Engineer: The target is cis-2,3-dihydrobiphenyl-2,3-diol dehydrogenase: MNNGPLNGAVVAVAGAAGPAGRAALLRLAEAGAVVVGADADPERLAEAVDAARYAHGGATVTGDTVDLLDLQATRDWAERTQKEFGRIDGLVHLVGGWRGSASFPETDLADWDLLEKLLIKTVQHTSLAFHDGLLRSDRGRFVLVSQSGAHKPTANNAAYNAGKAAAEAWTLALGDAFRKAGGEDGPQAAAAILVIKALVHDAMRAERPNAKFAGFTDVTELADAIAGVWDKPAQEVNGQRLWLTPKP

The starting nanobody, numbered sequentially, is: QVQLVESGGGLVQAGDSLTLSCAASGRTIINYDMGWFRQHPGKEREFVASIEAGSGNTYYADSVKGRFTISRDDVKNMVYLQMNSLKPEDTAVYYCAAKVANPYFIGIEYYRYWGQGTQVTVSS

This is the structural model for those sequences.
Amino acid sequence: MNNGPLNGAVVAVAGAAGPAGRAALLRLAEAGAVVVGADADPERLAEAVDAARYAHGGATVTGDTVDLLDLQATRDWAERTQKEFGRIDGLVHLVGGWRGSASFPETDLADWDLLEKLLIKTVQHTSLAFHDGLLRSDRGRFVLVSQSGAHKPTANNAAYNAGKAAAEAWTLALGDAFRKAGGEDGPQAAAAILVIKALVHDAMRAERPNAKFAGFTDVTELADAIAGVWDKPAQEVNGQRLWLTPKP
Amino acid sequence: QVQLVESGGGLVQAGDSLTLSCAASGRTIINYDMGWFRQHPGKEREFVASIEAGSGNTYYADSVKGRFTISRDDVKNMVYLQMNSLKPEDTAVYYCAAKVANPYFIGIEYYRYWGQGTQVTVSS
Repeated sequence: MNNGPLNGAVVAVAGAAGPAGRAALLRLAEAGAVVVGADADPERLAEAVDAARYAHGGATVTGDTVDLLDLQATRDWAERTQKEFGRIDGLVHLVGGWRGSASFPETDLADWDLLEKLLIKTVQHTSLAFHDGLLRSDRGRFVLVSQSGAHKPTANNAAYNAGKAAAEAWTLALGDAFRKAGGEDGPQAAAAILVIKALVHDAMRAERPNAKFAGFTDVTELADAIAGVWDKPAQEVNGQRLWLTPKP
Repeated sequence: QVQLVESGGGLVQAGDSLTLSCAASGRTIINYDMGWFRQHPGKEREFVASIEAGSGNTYYADSVKGRFTISRDDVKNMVYLQMNSLKPEDTAVYYCAAKVANPYFIGIEYYRYWGQGTQVTVSS
């Protein structure tokens, strides 16, 4: 019998092959969840999945190569997950990307075209595909990671800030759907937003061993916060921004 | 649109020195953080060195610290990697890369512009 607080939960991680994704796989497996990772890069995904299995012998961690920009592929992923494991209790969205400009007038709208896909479309596709499974769960969670610039935009990050702000609005709309579905009893599912300033991970520390990374969130701290979204009732976290950095 | 072209690679013996050059065009690099990365056969690209726009601060992988020096010439739109005391384990394809200068997005995943690479082979 697994003894973790997520024992019996099935948690999907979108963007599993990156540093935040790898940390999330490890941490959710440690908590006792069945973890299903998706990423477009099959080799990096396999490495991430193998690392989590190695660290937590007996854990169920799997990977699917999925193009999350393809809505039907994303729906098929949700359907396979439901079929194989019998439930869906989480979607943790960790697909990211950044493009900036040297000044506001130099903003490249091709960067917007890319970031709209990475930051907005993938949230739309995963939230739509996993909505019904999360509602069927008695503790369903959709988790978005956002960035403080969505609330205090800067000239050099216009496309990125706008993409994150749109993703937040979409996620809050999902939260409202969960509230309505819960009726007078309150929601059993929640859409939550974790807000960071920036991430730090081991490769960055190796590149800059004397840097303090003030205000950054380590990917392990982010993973702890992700797992912590199940520590409170859905009503307390649904439609909420959970700040891992001081509010602007 | 920044185009980057590396040169200066080749076959050398252990202990030799080489200088790699990276010629940038399309835009001045003055507002770009610049880096050198390398790829060993069958491996992912790894960080070698970087140099910030403005400050000129430099950073090095532990494996090359003290042996390699990155520099930039914003007037000539050039980036250089001086490689001293070369070892067989330095054998790789070396890539010049650029990203818009930013203190929060510093990892390899944020480098948008890449050269085609130049081969460095160090024989024992």

Analyst: All structures and binding outcomes here are computed predictions, with nothing measured in an assay.

Engineer: What does Y59Q in the binder's CDR2 do?

Analyst: Predicted affinity stays about level. Glutamine rests against the target's loop residue R208 as tyrosine does, so the ring seems dispensable here. Elsewhere, binder Y32 reaches target A102, while binder E109 loses its hydrogen bond to target H201. The parent sequence keeps Y59.

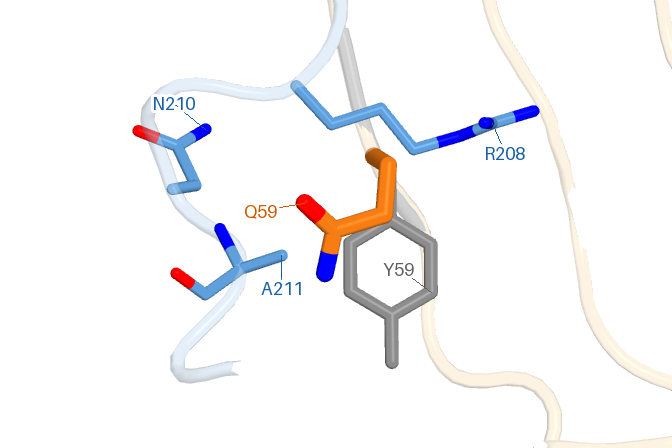
Y59Q near target R208, N210 and A211, with the old binder laid onto the new pose, the old side chain gray, the new one orange and target residues blue. Each close-up shows one of several predicted models, with close polar atoms joined by dashes; the text follows the consensus of the predictions, so the two can differ.

Engineer: And I106F, in CDR3?

Analyst: It is computed to be neutral. Isoleucine touches target M204 and R208, and the larger ring also reaches E207 and F213. The extra contact brings no evident benefit, so I106 stays.

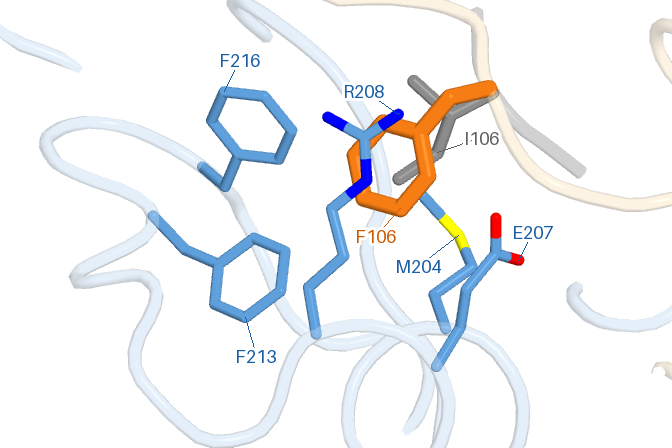
I106F with target M204, E207, R208, F213 and F216.

Engineer: What about its neighbor, F105L?

Analyst: Predicted affinity falls sharply. F105 lies against the target's aromatic W98 and Y160, whereas the leucine candidate cannot be placed reliably. Leucine is hydrophobic too, so the flat ring probably matters. The edit is dropped.

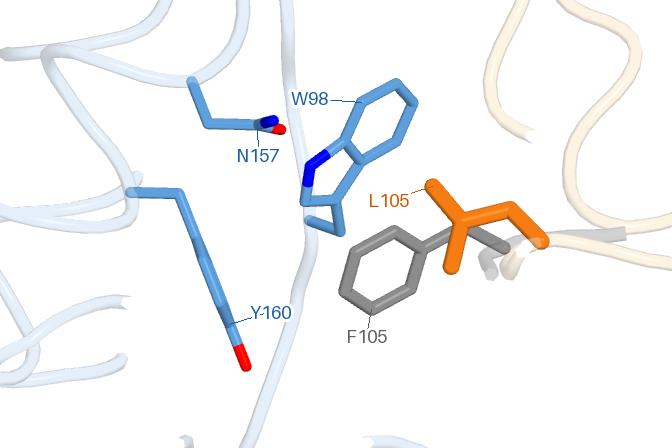
F105L beside target W98, N157 and Y160.

Engineer: How does R27M+Y104E fare?

Analyst: This candidate is predicted to bind more tightly and becomes the parent sequence. In CDR1, R27 gives up a salt bridge to target E106, and methionine finds no lasting partner. In CDR3, glutamate keeps tyrosine's contacts with target K197, A198 and F216 and adds a hydrogen bond to Q147. An acid plausibly suits a site near lysine and glutamine, but neither edit can be credited alone.

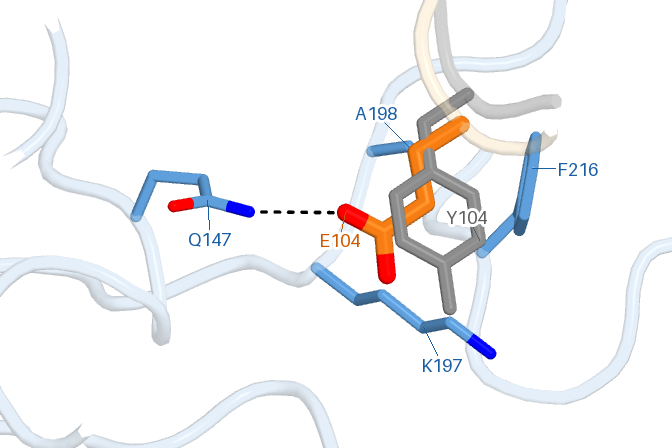
Y104E among target Q147, K197, A198 and F216.

Engineer: What happens with Y110V in CDR3?

Analyst: Predicted affinity falls, so Y110 stays. Valine still touches target W98, but binder N102 loses a hydrogen bond to target N157, and binder E104 loses hold of Q147 and A198. New salt bridges, from binder E44 to target R44 and binder E104 to target K197, apparently don't compensate. The short, branched side chain may shift how the loop sits.

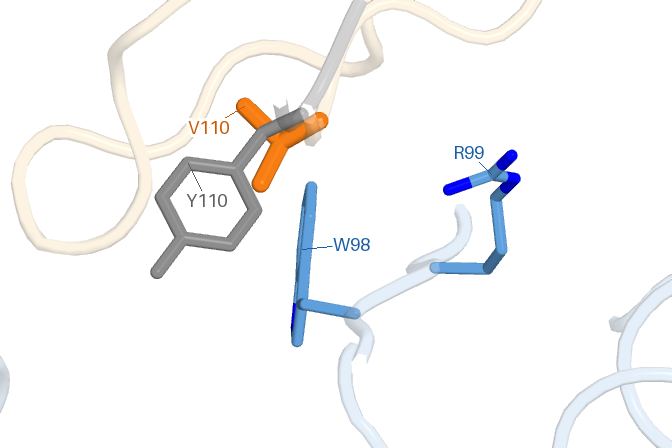
Y110V with target W98 and R99.

Engineer: And Y110E?

Analyst: Predicted binding is essentially unchanged. Glutamate keeps the contact with target W98, which binder V100 now touches too. Set beside valine, this suggests that reach or polarity matters more than a ring. The parent sequence retains tyrosine.

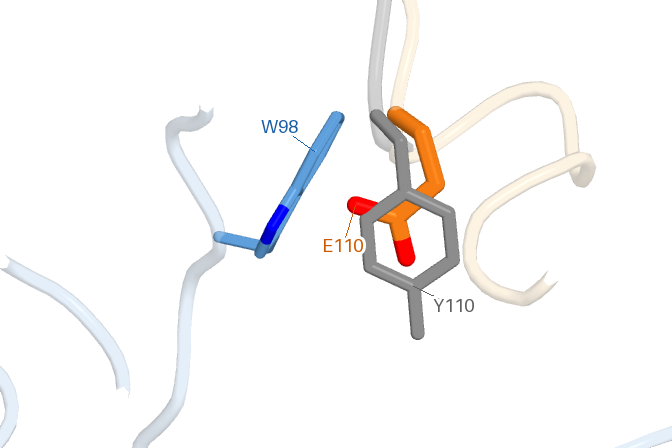
Y110E against target W98.

Engineer: Back in CDR2, what does Y59L do?

Analyst: It is computed to be strongly unfavorable and is discarded. Leucine keeps the contact with target R208 and adds N210 and A211, but binder I106 slips off R208 and binder R112 loses its salt bridge to target D108. Since glutamine is tolerated, the surface around R208 may prefer a polar tip.

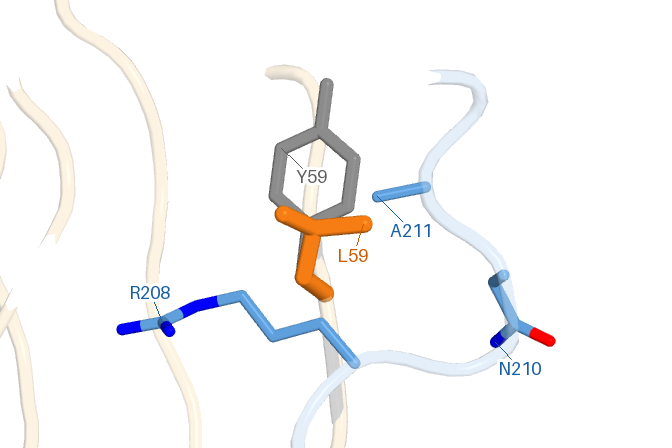
Y59L near target R208, N210 and A211, with the old binder laid onto the new pose.

Engineer: How about P103D+F105S, both in CDR3?

Analyst: The pair is predicted to bind far more weakly, with no dependable pose, and neither edit is kept. P103 only grazes target F216, though its rigidity may shape the loop. Serine removes the ring that meets target W98 and Y160. That loss could suffice, judging by F105L, but the aspartate's share is unknown.

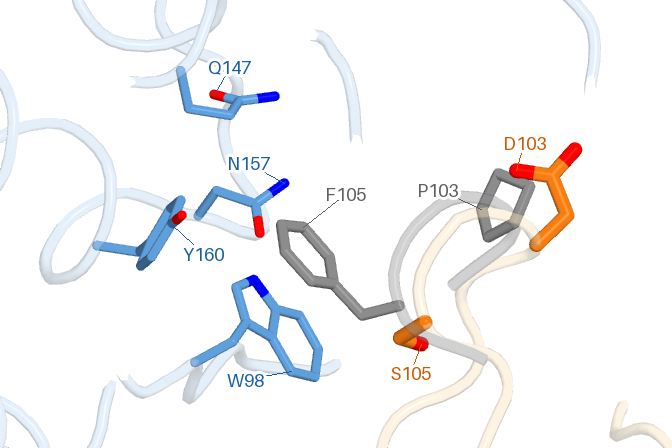
P103D+F105S with target W98, Q147, N157 and Y160.

Engineer: What comes of Y59L+E104M?

Analyst: Predicted affinity drops steeply, and the parent sequence stands. The candidate has no trustworthy placement. Methionine cannot reproduce E104's hydrogen bond to target Q147, but Y59L, beside target R208, already causes a large fall alone, so we learn little about position 104.

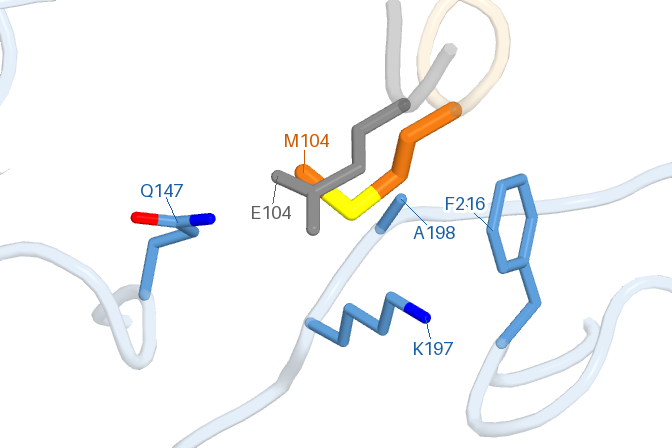
E104M near target Q147, K197, A198 and F216, with the variant laid onto the earlier design's pose.

Engineer: And Y59M by itself?

Analyst: It is predicted to bind more weakly, so tyrosine remains. Methionine still lies against target R208, and the contacts don't explain the decline. Like leucine, though, it lacks the polar tip that tyrosine and glutamine share.

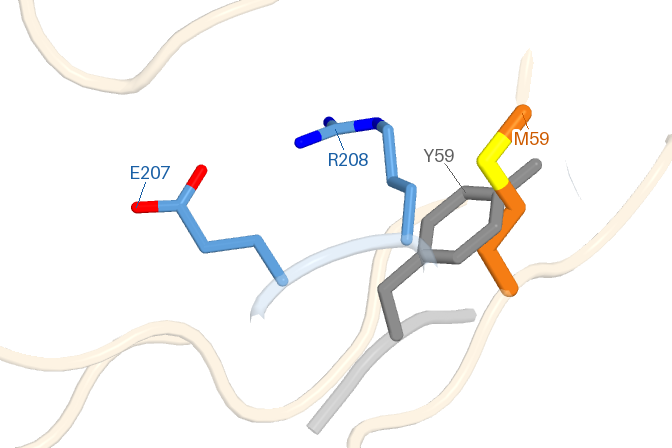
Y59M beside target E207 and R208.

Engineer: What does R112Y do in CDR3?

Analyst: Predicted affinity rises, and this candidate becomes the parent sequence. The binder's arginine forms salt bridges with target D108 and D111, but also sits against target R99, another positive charge. Tyrosine gives up the bridges and keeps the R99 contact. Binder K99 also settles against target W98, and binder E109 against H201. Relief of the repulsion probably helps outweigh the lost bridges, and an aromatic ring is a good partner for arginine.

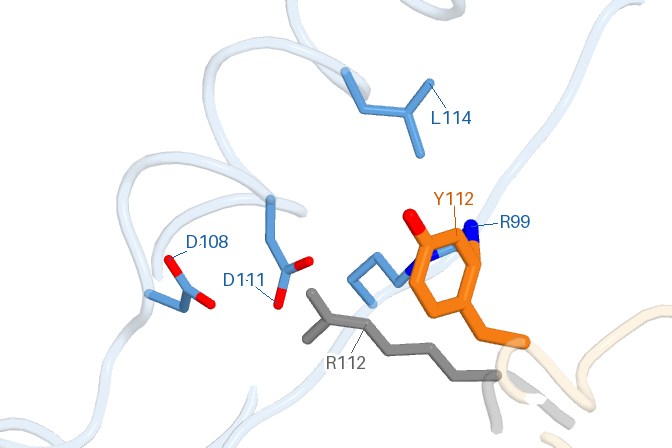
R112Y with target R99, D108, D111 and L114.

Engineer: What about a larger ring at 105, with F105W?

Analyst: That is computed to be highly unfavorable, and F105 stays. Phenylalanine's fit against target W98 and Y160 gives way to an uncertain pose. Given the leucine result too, the site appears selective for both shape and size.

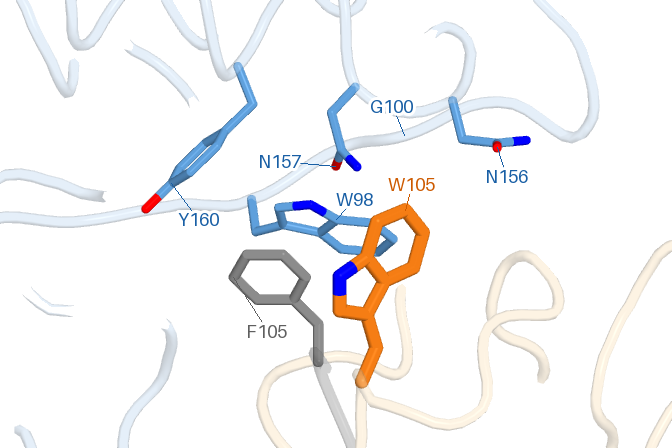
F105W among target W98, G100, N156, N157 and Y160.

Engineer: How does I106P fare?

Analyst: Predicted affinity holds steady. Isoleucine in this parent sequence touches target R208, while proline also meets M204 and F216 and makes a backbone hydrogen bond to R208. Other contacts are traded: binder I108 gains target E207 as F47 loses it, and binder E44 loses a salt bridge to target R22. The position seems accommodating, but I106 is retained.

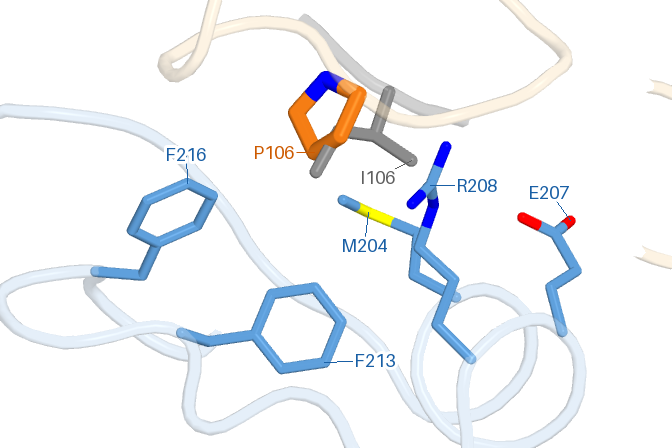
I106P with target M204, E207, R208, F213 and F216.

Engineer: And F105E+I106V?

Analyst: Much weaker binding is predicted, without a reliable pose, so both edits are dropped. Valine shortens the side chain touching target R208, and glutamate puts a charge where a ring meets target W98 and Y160. The glutamate is the likelier cause, since 106 tolerates other changes, but this candidate cannot separate them.

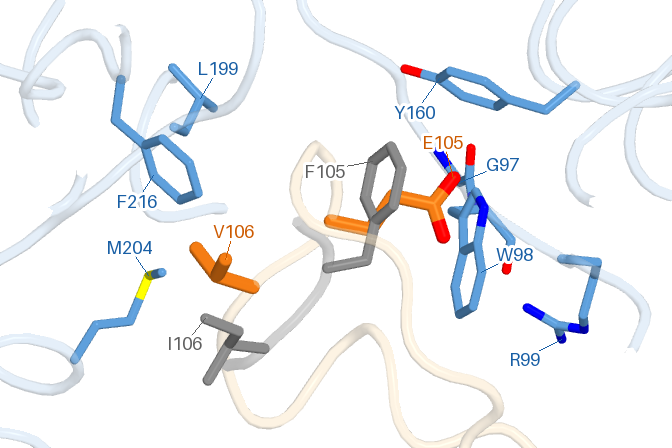
F105E+I106V near target W98, Y160, L199 and M204, with the variant laid onto the earlier design's pose.

Engineer: What happens with P103V+E109D in CDR3?

Analyst: Predicted affinity falls, leaving the parent sequence in place. Valine brushes target F216 as lightly as proline does. E109 lies against target H201 and hydrogen bonds to it, whereas aspartate touches target P19 instead. The shorter acid may not reach the histidine, though losing proline's rigidity could also contribute.

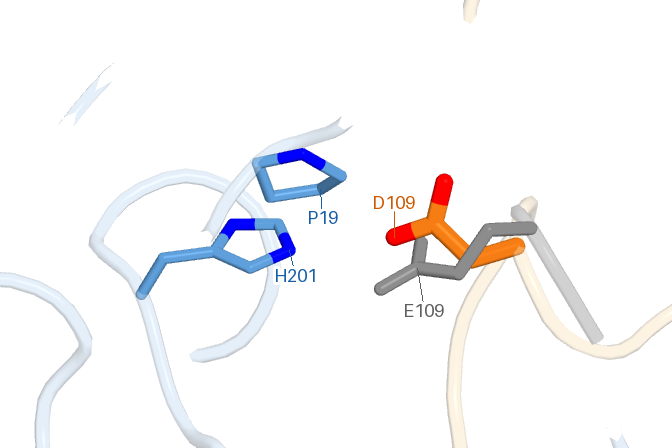
E109D with target P19 and H201.

Engineer: What does G107F do in the same loop?

Analyst: It is computed to be very unfavorable and is not kept. Glycine just skims target M204, and with phenylalanine no convincing pose emerges. There may be no room for a ring, or the loop may need glycine's backbone freedom.

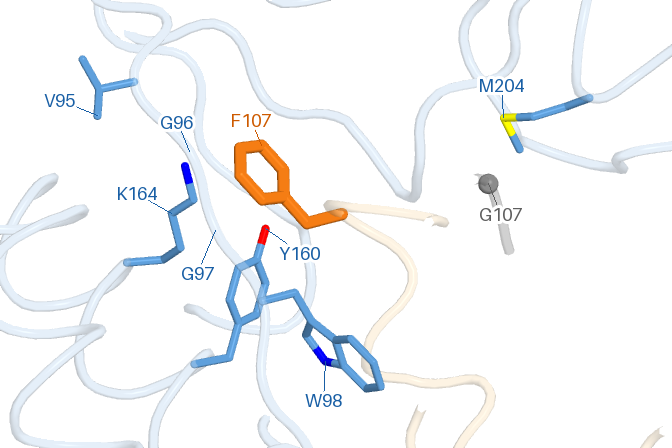
G107F near target G97, W98, Y160 and M204, with the variant laid onto the earlier design's pose.

Engineer: And F105L on the current parent sequence?

Analyst: Predicted affinity again falls sharply, so F105 remains. The ring's contacts with target W98 and Y160 give way to an unresolved placement, which suggests that Y112 and the other carried edits cannot make up for them.

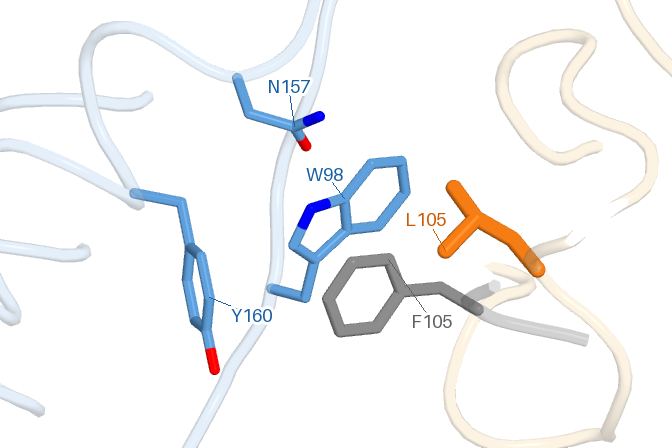
F105L with target W98, N157 and Y160.

Engineer: Which design is best overall?

Analyst: R27M+Y104E+R112Y, which has a confidently modelled interface and is predicted to bind far more tightly than the start: QVQLVESGGGLVQAGDSLTLSCAASGMTIINYDMGWFRQHPGKEREFVASIEAGSGNTYYADSVKGRFTISRDDVKNMVYLQMNSLKPEDTAVYYCAAKVANPEFIGIEYYYYWGQGTQVTVSS

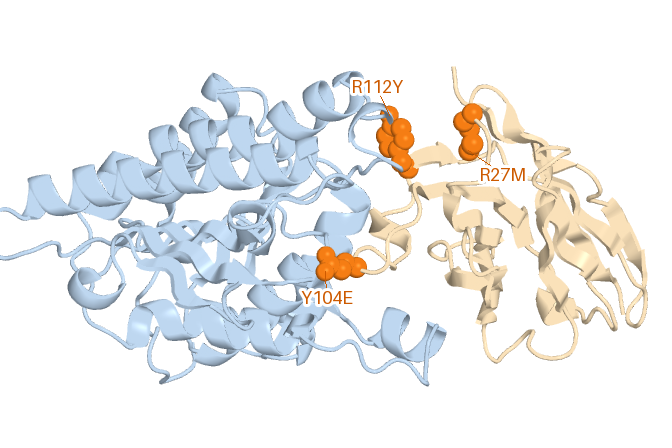
The whole final complex, with the target pale blue, the binder pale orange and side chains that differ from the start as orange spheres.

Engineer: So what does this target want from a binder?

Analyst: The predictions favor a CDR3 built around phenylalanine at 105, against target W98 and Y160, with binder K99, N102 and Y110 also meeting W98. They favor tyrosine over arginine at 112, facing target R99, and a polar tip at 59, where the final tyrosine hydrogen bonds to target R208 alongside a salt bridge from binder E52.

Glutamate suits 109, by target H201, and 104, by target K197, A198 and F216, although the evidence for both comes from paired edits and the Q147 hydrogen bond is absent from the final model. Position 106 accepts isoleucine, phenylalanine or proline, and 110 accepts tyrosine or glutamate.

The predictions argue against replacing F105, adding bulk at G107, and using leucine or methionine at 59 or valine at 110. Extra contacts or salt bridges alone do not reliably raise predicted affinity.